# Substitutions in a minibinder designed against a DUF3837 protein

The target is a DUF3837 domain-containing protein from Eubacteriales.

Target sequence: MSKELTTEQKLMQATQYGLLIYAGQRKIHDEDERLKLEKIANEIGEYWGLEEPVAGYPELFEEITLQGLCRYASEMQYTHGETERERIKEVLDLAYEMKKHWSE

Starting binder sequence: GSDLDFFRYIDPNGNDYALIVYTDEDGEFHVILKDRDTGDFEFLDAEEALEILEEIAEELKENGGDTDEEIEAIESDIEAIKEQLA

Co-folded model of the target and the binder:
């Protein structure tokens, strides 16, 4: 795999990083909730062919993460449609919860 | 009740969008606008969402090329969002 990422891959890698920041900010103690966030980050990595998340884009990570989650939901709809309706909603719900958290 | 709908929207200037309408676990409706040219997404407030949804519904009815199911879905979403505002 090339070490040079496309602009889109960089955006999605930063999204993985934003999920980690969110988990830390929420101080998520529930293992099931934490695994849910990790699963979404891993799915993003698999879809875009990314290795482990690394430090991403700095000061706009909140907006970048929201954009990346919505993009992932949109990609799932395009590639999997109705078979992934619940997962698509789960990702969109997470994006909205993160938006609410960061707007406080 | 899971409700997740996608609608194509081309505005009067020819800009190409998609609207994503979904319900959360509490049954509250949310609408996201996707700019299909830039790839950017925006959560819309209810008034913004209704304005666009009503334009899409009008276009679907005028063209007559789409199924009754799509018209029923968008009108249902419009009514639900209006009830949320009330």
């Amino acid at each position: 795999m090339s070490k040079e990422l496309t602009t889109e891959q960089k955006l999605m890698q930063a999204t993985q990083y934003g999920l980690l920041i969110y988990a830390g900010q929420r101080k998520i103690h529930d293992e099931d909730e934490r695994l849910k966030l990790e699963k979404i980050a891993n799915e993003i990595g698999e879809y875009w062919g990314l290795e482990e998340p690394v430090a991403g884009y700095p000061e706009l990570f909140e907006e970048i993460t929201l954009q990346g989650l919505c993009r992932y939901a949109s990609e799932m709809q395009y590639t999997h449609g109705e078979t992934e309706r619940e997962r698509i909603k789960e990702v969109l719900d997470l994006a909205y919860e993160m938006k609410k958290h960061w707007s406080e | 009740g899971s409700d997740l709908d996608f609608f194509r929207y081309i505005d009067p200037n020819g800009n190409d969008y998609a609207l994503i309408v979904y319900t959360d676990e509490d049954g509250e409706f949310h609408v996201i606008l996707k700019d299909r040219d830039t790839g950017d997404f925006e959560f819309l407030d209810a008034e913004e969402a209704l304005e666009i949804l009503e334009e899409i519904a009008e276009e679907l009815k005028e063209n007559g090329g789409d199924t009754d199911e799509e018209i029923e879905a968008i009108e249902s979403d419009i009514e639900a969002i209006k009830e949320q505002l009330a």

Every structure described here is a computed model, and every gain, loss or lack of change in binding is an estimate, not a measurement.

## Strand faces and a neighboring loop

The binder mutant Y22K/I32M has far lower predicted affinity than its parent, the starting design. In the parent, Y22 lies against target L92 and hydrogen-bonds to its backbone, while binder I32 only grazes target C70 and L92. The mutant cannot be placed reliably on the target. A charged lysine is plausibly a poor cover for leucine, although the methionine may contribute.

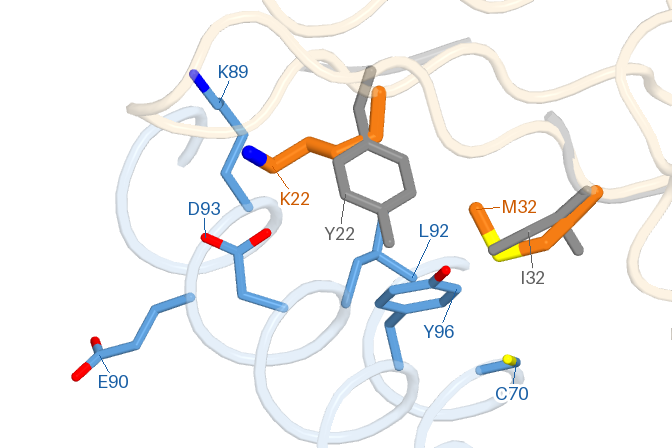
Y22K and I32M are overlaid on the parent's pose near target C70, L92 and Y96, with old side chains gray, new ones orange and target residues blue. Only one of the repeated predictions is pictured each time, with dashes for its possible hydrogen bonds; only those that persist from model to model count as bonds in the text.

L4F/F43Y is predicted to impair binding severely. Binder L4, on the first strand, rests against target R85, I88 and K89 and makes a backbone hydrogen bond to R85. Binder F43, on the fourth strand, contacts target A95, Y96 and K99. No dependable model of the mutant complex emerges. The added hydroxyl at position 43 may be hard to accommodate, but neither substitution is tested alone.

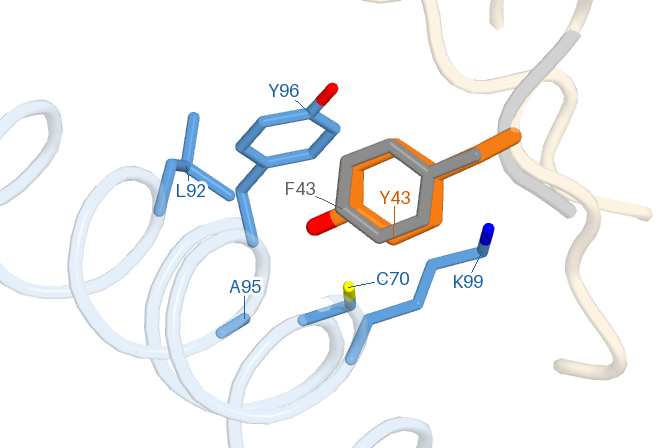
F43Y is overlaid on the parent's pose beside target A95, Y96 and K99.

With E25H/D40Q, predicted affinity is much lower and the binding mode becomes uncertain. The parent's loop residue E25 sits near the like-charged target D93, and its D40, on the fourth strand, makes only slight contact with target Q67. Removing a repulsion and a marginal contact would seem harmless, so the contacts do not explain this result.

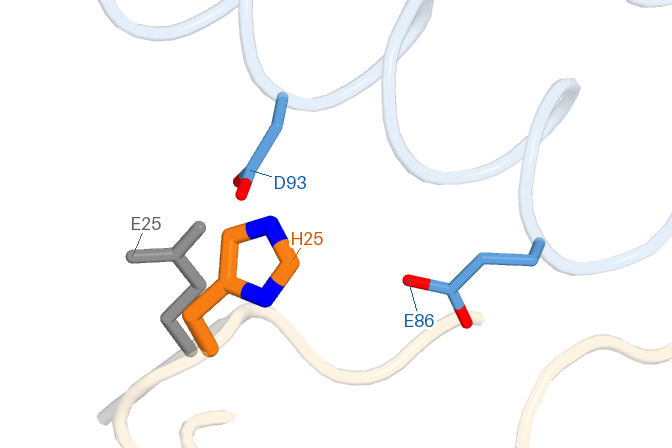
E25H is shown with target E86 and D93.

## The fourth strand at target Q67 to S74

S2T/F41M lowers predicted affinity sharply, leaving no well-defined complex. Binder S2, in the N-terminal loop, hardly reaches target R85. Binder F41, by contrast, lies across target Q67, C70, R71 and S74, and its backbone hydrogen-bonds to Q67. Methionine is also hydrophobic, but its flexible chain may substitute poorly for a flat ring.

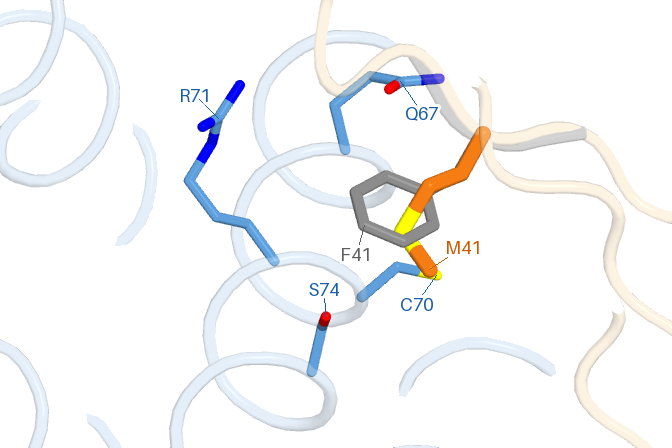
F41M is overlaid on the parent's pose among target Q67, C70, R71 and S74.

Predicted affinity is also far lower for D40S/F41Y. The serine replaces an aspartate that only brushes target Q67, and the tyrosine adds a hydroxyl to the ring that covers target C70, R71 and S74. The mutant's position on the target is unresolved. One possibility is that the hydroxyl finds neither room nor a partner.

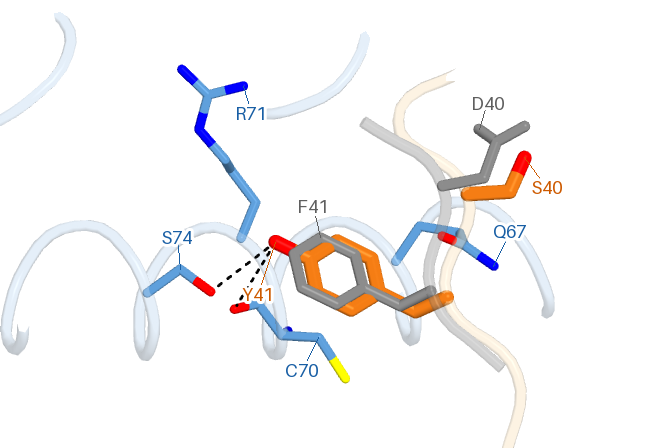
F41Y and D40S are shown with target Q67, C70, R71 and S74.

The F6V/F41Y mutant is predicted to bind much more weakly, again without a credible bound arrangement. Valine shortens the first-strand side chain that rests on target Q77 in the parent. Because F41Y now appears in two impaired mutants with different partners, suspicion falls on it, though each partner could be harmful too.

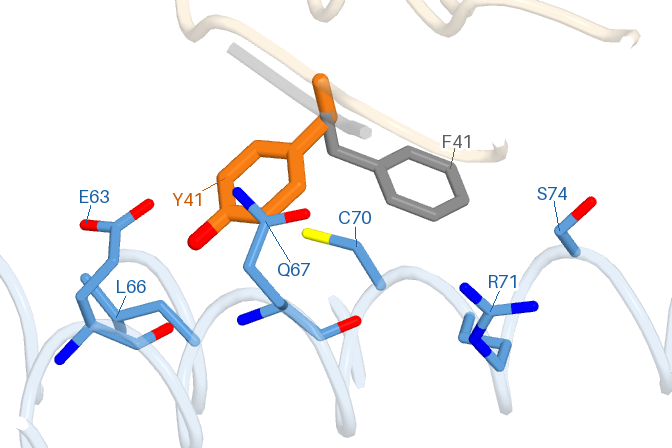
F41Y is overlaid on the parent's pose near target E63, Q67, C70 and S74.

For T23Y/F41S, predicted affinity falls steeply. Binder T23, on the second strand, hydrogen-bonds to target K89 in the parent, and tyrosine is a much bulkier replacement. Serine at position 41 removes the ring altogether. The mutant has no trustworthy placement, and the pattern at position 41 suggests a need for phenylalanine's particular shape and nonpolar edge.

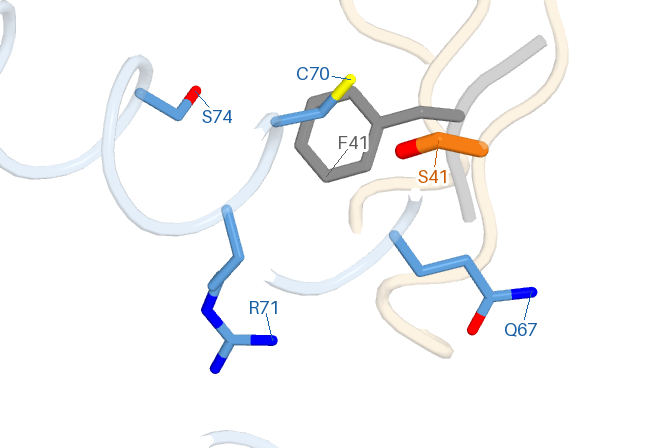
F41S is shown with target Q67, C70, R71 and S74.

## The N-terminus and the strands beside it

S2L/L4A/F6L is predicted to impair binding greatly, and its complex cannot be modelled with confidence. Leucine enlarges a binder residue that barely reaches target R85. The other two substitutions shrink side chains that contact target R85, I88 and K89 (position 4) and Q77 (position 6). Lost packing along the first strand is a likely cause.

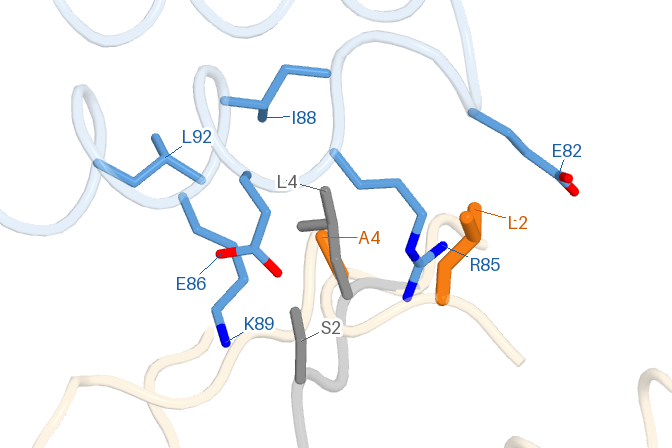
L4A and S2L are overlaid on the parent's pose near target R85, I88 and K89.

G1S/D40Y has higher predicted affinity and becomes the parent. Binder position 1 makes no persistent target contact as either glycine or serine. At position 40, tyrosine settles against target Q67, which the aspartate only skimmed. Elsewhere, binder I32 now contacts target L92, and binder D3 comes near the like-charged target E86. A ring lying along the glutamine side chain could account for the gain, although G1S is not separated from it.

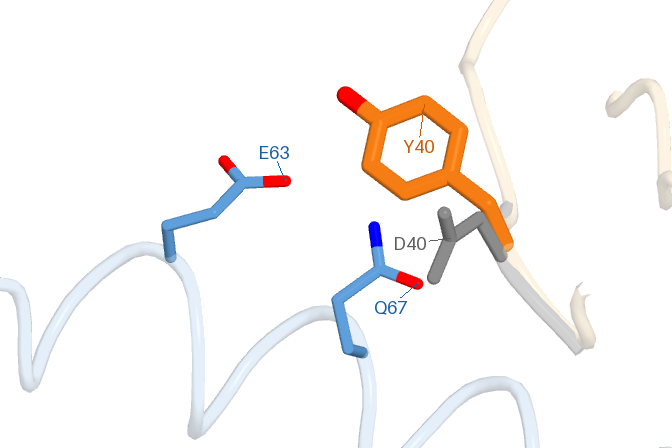
D40Y is shown with target E63 and Q67.

In this new parent, D3E/L4M makes predicted affinity far lower. Binder D3 lies against target K89 and near E86, and glutamate lengthens it without removing its charge. Methionine replaces the branched leucine that meets target R85, I88 and K89. The mutant's docking is uncertain, and hydrophobicity at position 4 does not seem sufficient to preserve it.

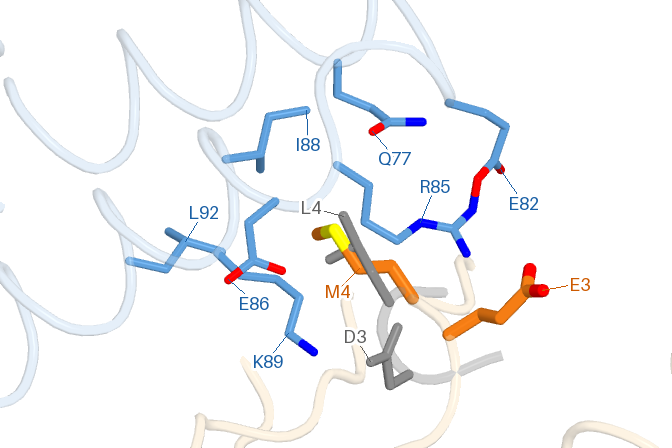
L4M and D3E are shown with target R85, E86, I88 and K89.

L4Y/Y22F is predicted to improve binding, and both substitutions are carried forward. Binder Y4 keeps the leucine's contacts with target R85, I88 and K89, including the backbone hydrogen bond. It also reaches target L92 and Q77, hydrogen-bonding to the latter. Binder F22 gives up the hydrogen bond to the backbone of target L92 but lies against both L92 and Y96.

The surrounding contacts shift as well. Binder F6 gains target S74, binder I20 gains target L92, and binder I32 moves from target L92 to C70. Binder D3 no longer approaches target E86, and binder T23 loses a hydrogen bond to target K89, though a backbone bond links the pair in this design. Fuller coverage of the nonpolar surface, with a partner for the Y4 hydroxyl, plausibly explains the improvement.

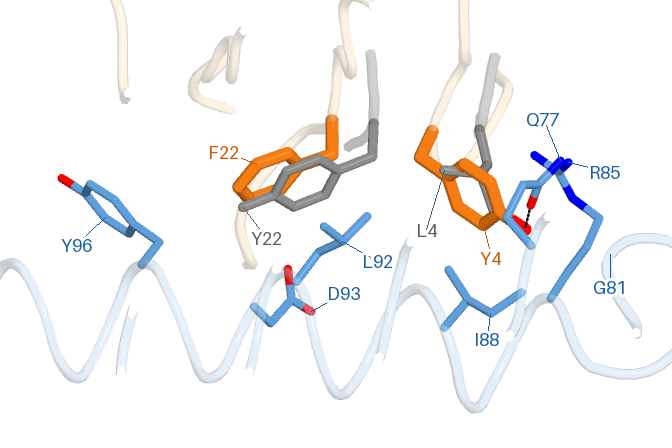
L4Y and Y22F are shown with target Q77, R85, I88, L92 and Y96.

## The third strand and its surroundings

Predicted affinity is much lower for E25S/I32V. Binder position 25 has no lasting target contact in either parent or mutant. On the third strand, I32 rests on target C70, whereas the shorter valine scarcely reaches it. A new backbone hydrogen bond from binder G39 to target R71 does not compensate. Looser packing at C70 may matter, but so small a change explains the large loss only in part.

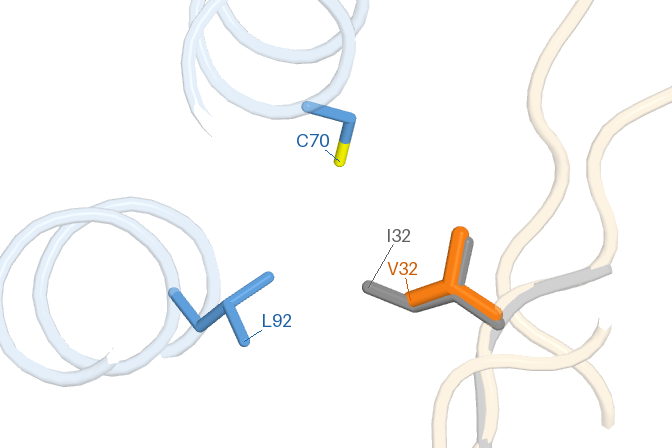
I32V is shown with target C70 and L92.

Y4H/F6L/I32V is predicted to weaken binding greatly, and no reliable complex is obtained. All three binder side chains become smaller. In the parent, Y4 spans target Q77 to L92, F6 covers target S74 and Q77, and I32 meets target C70. The combined loss of nonpolar surface probably outweighs any hydrogen bond that histidine could offer.

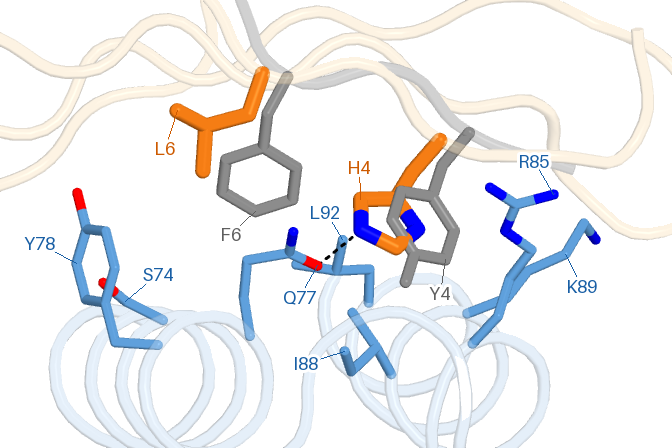
Y4H and F6L are shown with target S74, Q77, R85, I88 and L92.

Y4L/H30R leaves predicted affinity about the same, and the parent is retained. Binder L4 keeps target R85 and I88 but loses Q77, K89 and L92. On the third strand, R30 lies against target Y96, as histidine did, and adds a hydrogen bond to it.

Binder D3 gains a salt bridge to target R85, binder F43 reaches target C70, and binder E25 nears the like-charged target D93. Meanwhile, the contacts of binder F6, I20 and I32 with target S74, L92 and C70, respectively, disappear. Gains and losses may roughly cancel.

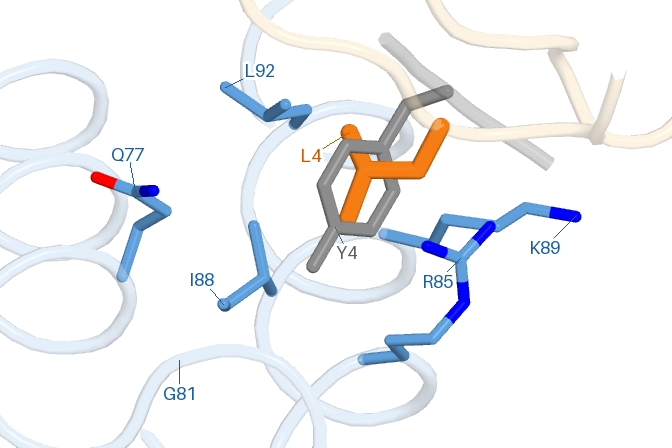
Y4L is shown with target Q77, R85, I88, K89 and L92.

T23V/I32E/F43E gives far lower predicted affinity and an ill-defined complex. Binder T23 bonds to target K89 through the backbone, which valine could in principle still do. The glutamates replace hydrophobic residues that contact target C70 (position 32) and Y96 and K99 (position 43). Burying their charges is probably costly, even with a lysine nearby.

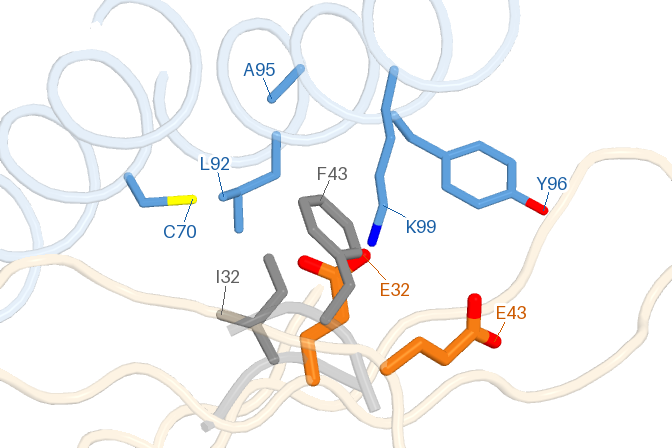
F43E and I32E are shown with target C70, L92, Y96 and K99.

With A18V/H30R/G65E, predicted affinity is higher, and all three substitutions are kept. Neither binder position 18, on the second strand, nor position 65, in a loop, has a stable target contact before or after. Binder R30 again adds a hydrogen bond to its packing against target Y96, this time with Y4 retained. Binder G39 gains a backbone hydrogen bond to target R71, while binder E25 approaches the like-charged target D93. The arginine is the most direct explanation, but the other substitutions could act through the binder's fold.

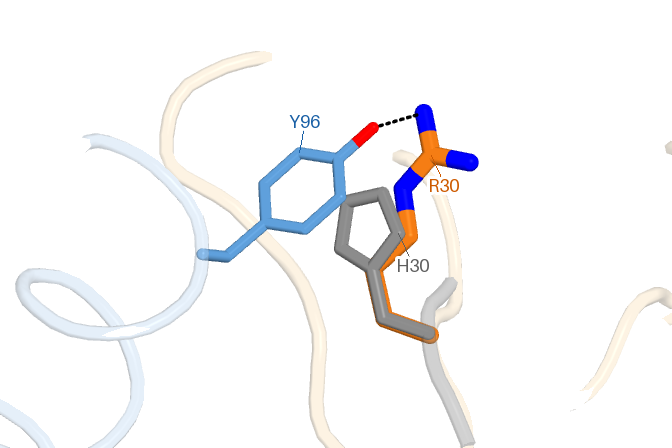
H30R is shown with target Y96.

## The complete interface

The best design carries G1S, L4Y, A18V, Y22F, H30R, D40Y and G65E. Its predicted affinity is far higher than that of the starting design, and its interface is modelled with confidence.

Final binder sequence: SSDYDFFRYIDPNGNDYVLIVFTDEDGEFRVILKDRDTGYFEFLDAEEALEILEEIAEELKENGEDTDEEIEAIESDIEAIKEQLA

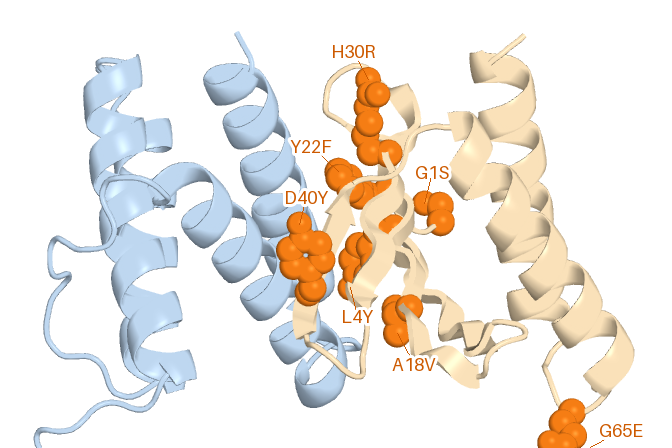
The whole final complex is shown with the target pale blue, the binder pale orange and the side chains that differ from the start as orange spheres.

The predictions favor a sheet that covers the target's helices with aromatic and other hydrophobic side chains. At binder position 4 they favor tyrosine, which packs among target R85, I88, K89 and L92 and hydrogen-bonds to Q77, with leucine a workable alternative. They favor phenylalanine at binder positions 6 (target S74 and Q77), 22 (L92 and Y96), 41 (C70, R71 and S74) and 43 (A95, Y96 and K99). Isoleucines at binder positions 20 and 32 cover target L92 and C70, and binder Y40 rests on target Q67. Long polar side chains supply hydrogen bonds, from binder R30 to target Y96 and from binder K34 to target S74.

The predictions disfavor smaller side chains at binder positions 6 and 32, charges at 22, 32 and 43, and every replacement tried for F41 or F43, even tyrosine. Binder E25 remains near the acidic target D93 and E97, yet both mutants that replace it have much lower predicted affinity. Because all substitutions were made in combination, these preferences are inferences and are best supported where several mutants agree.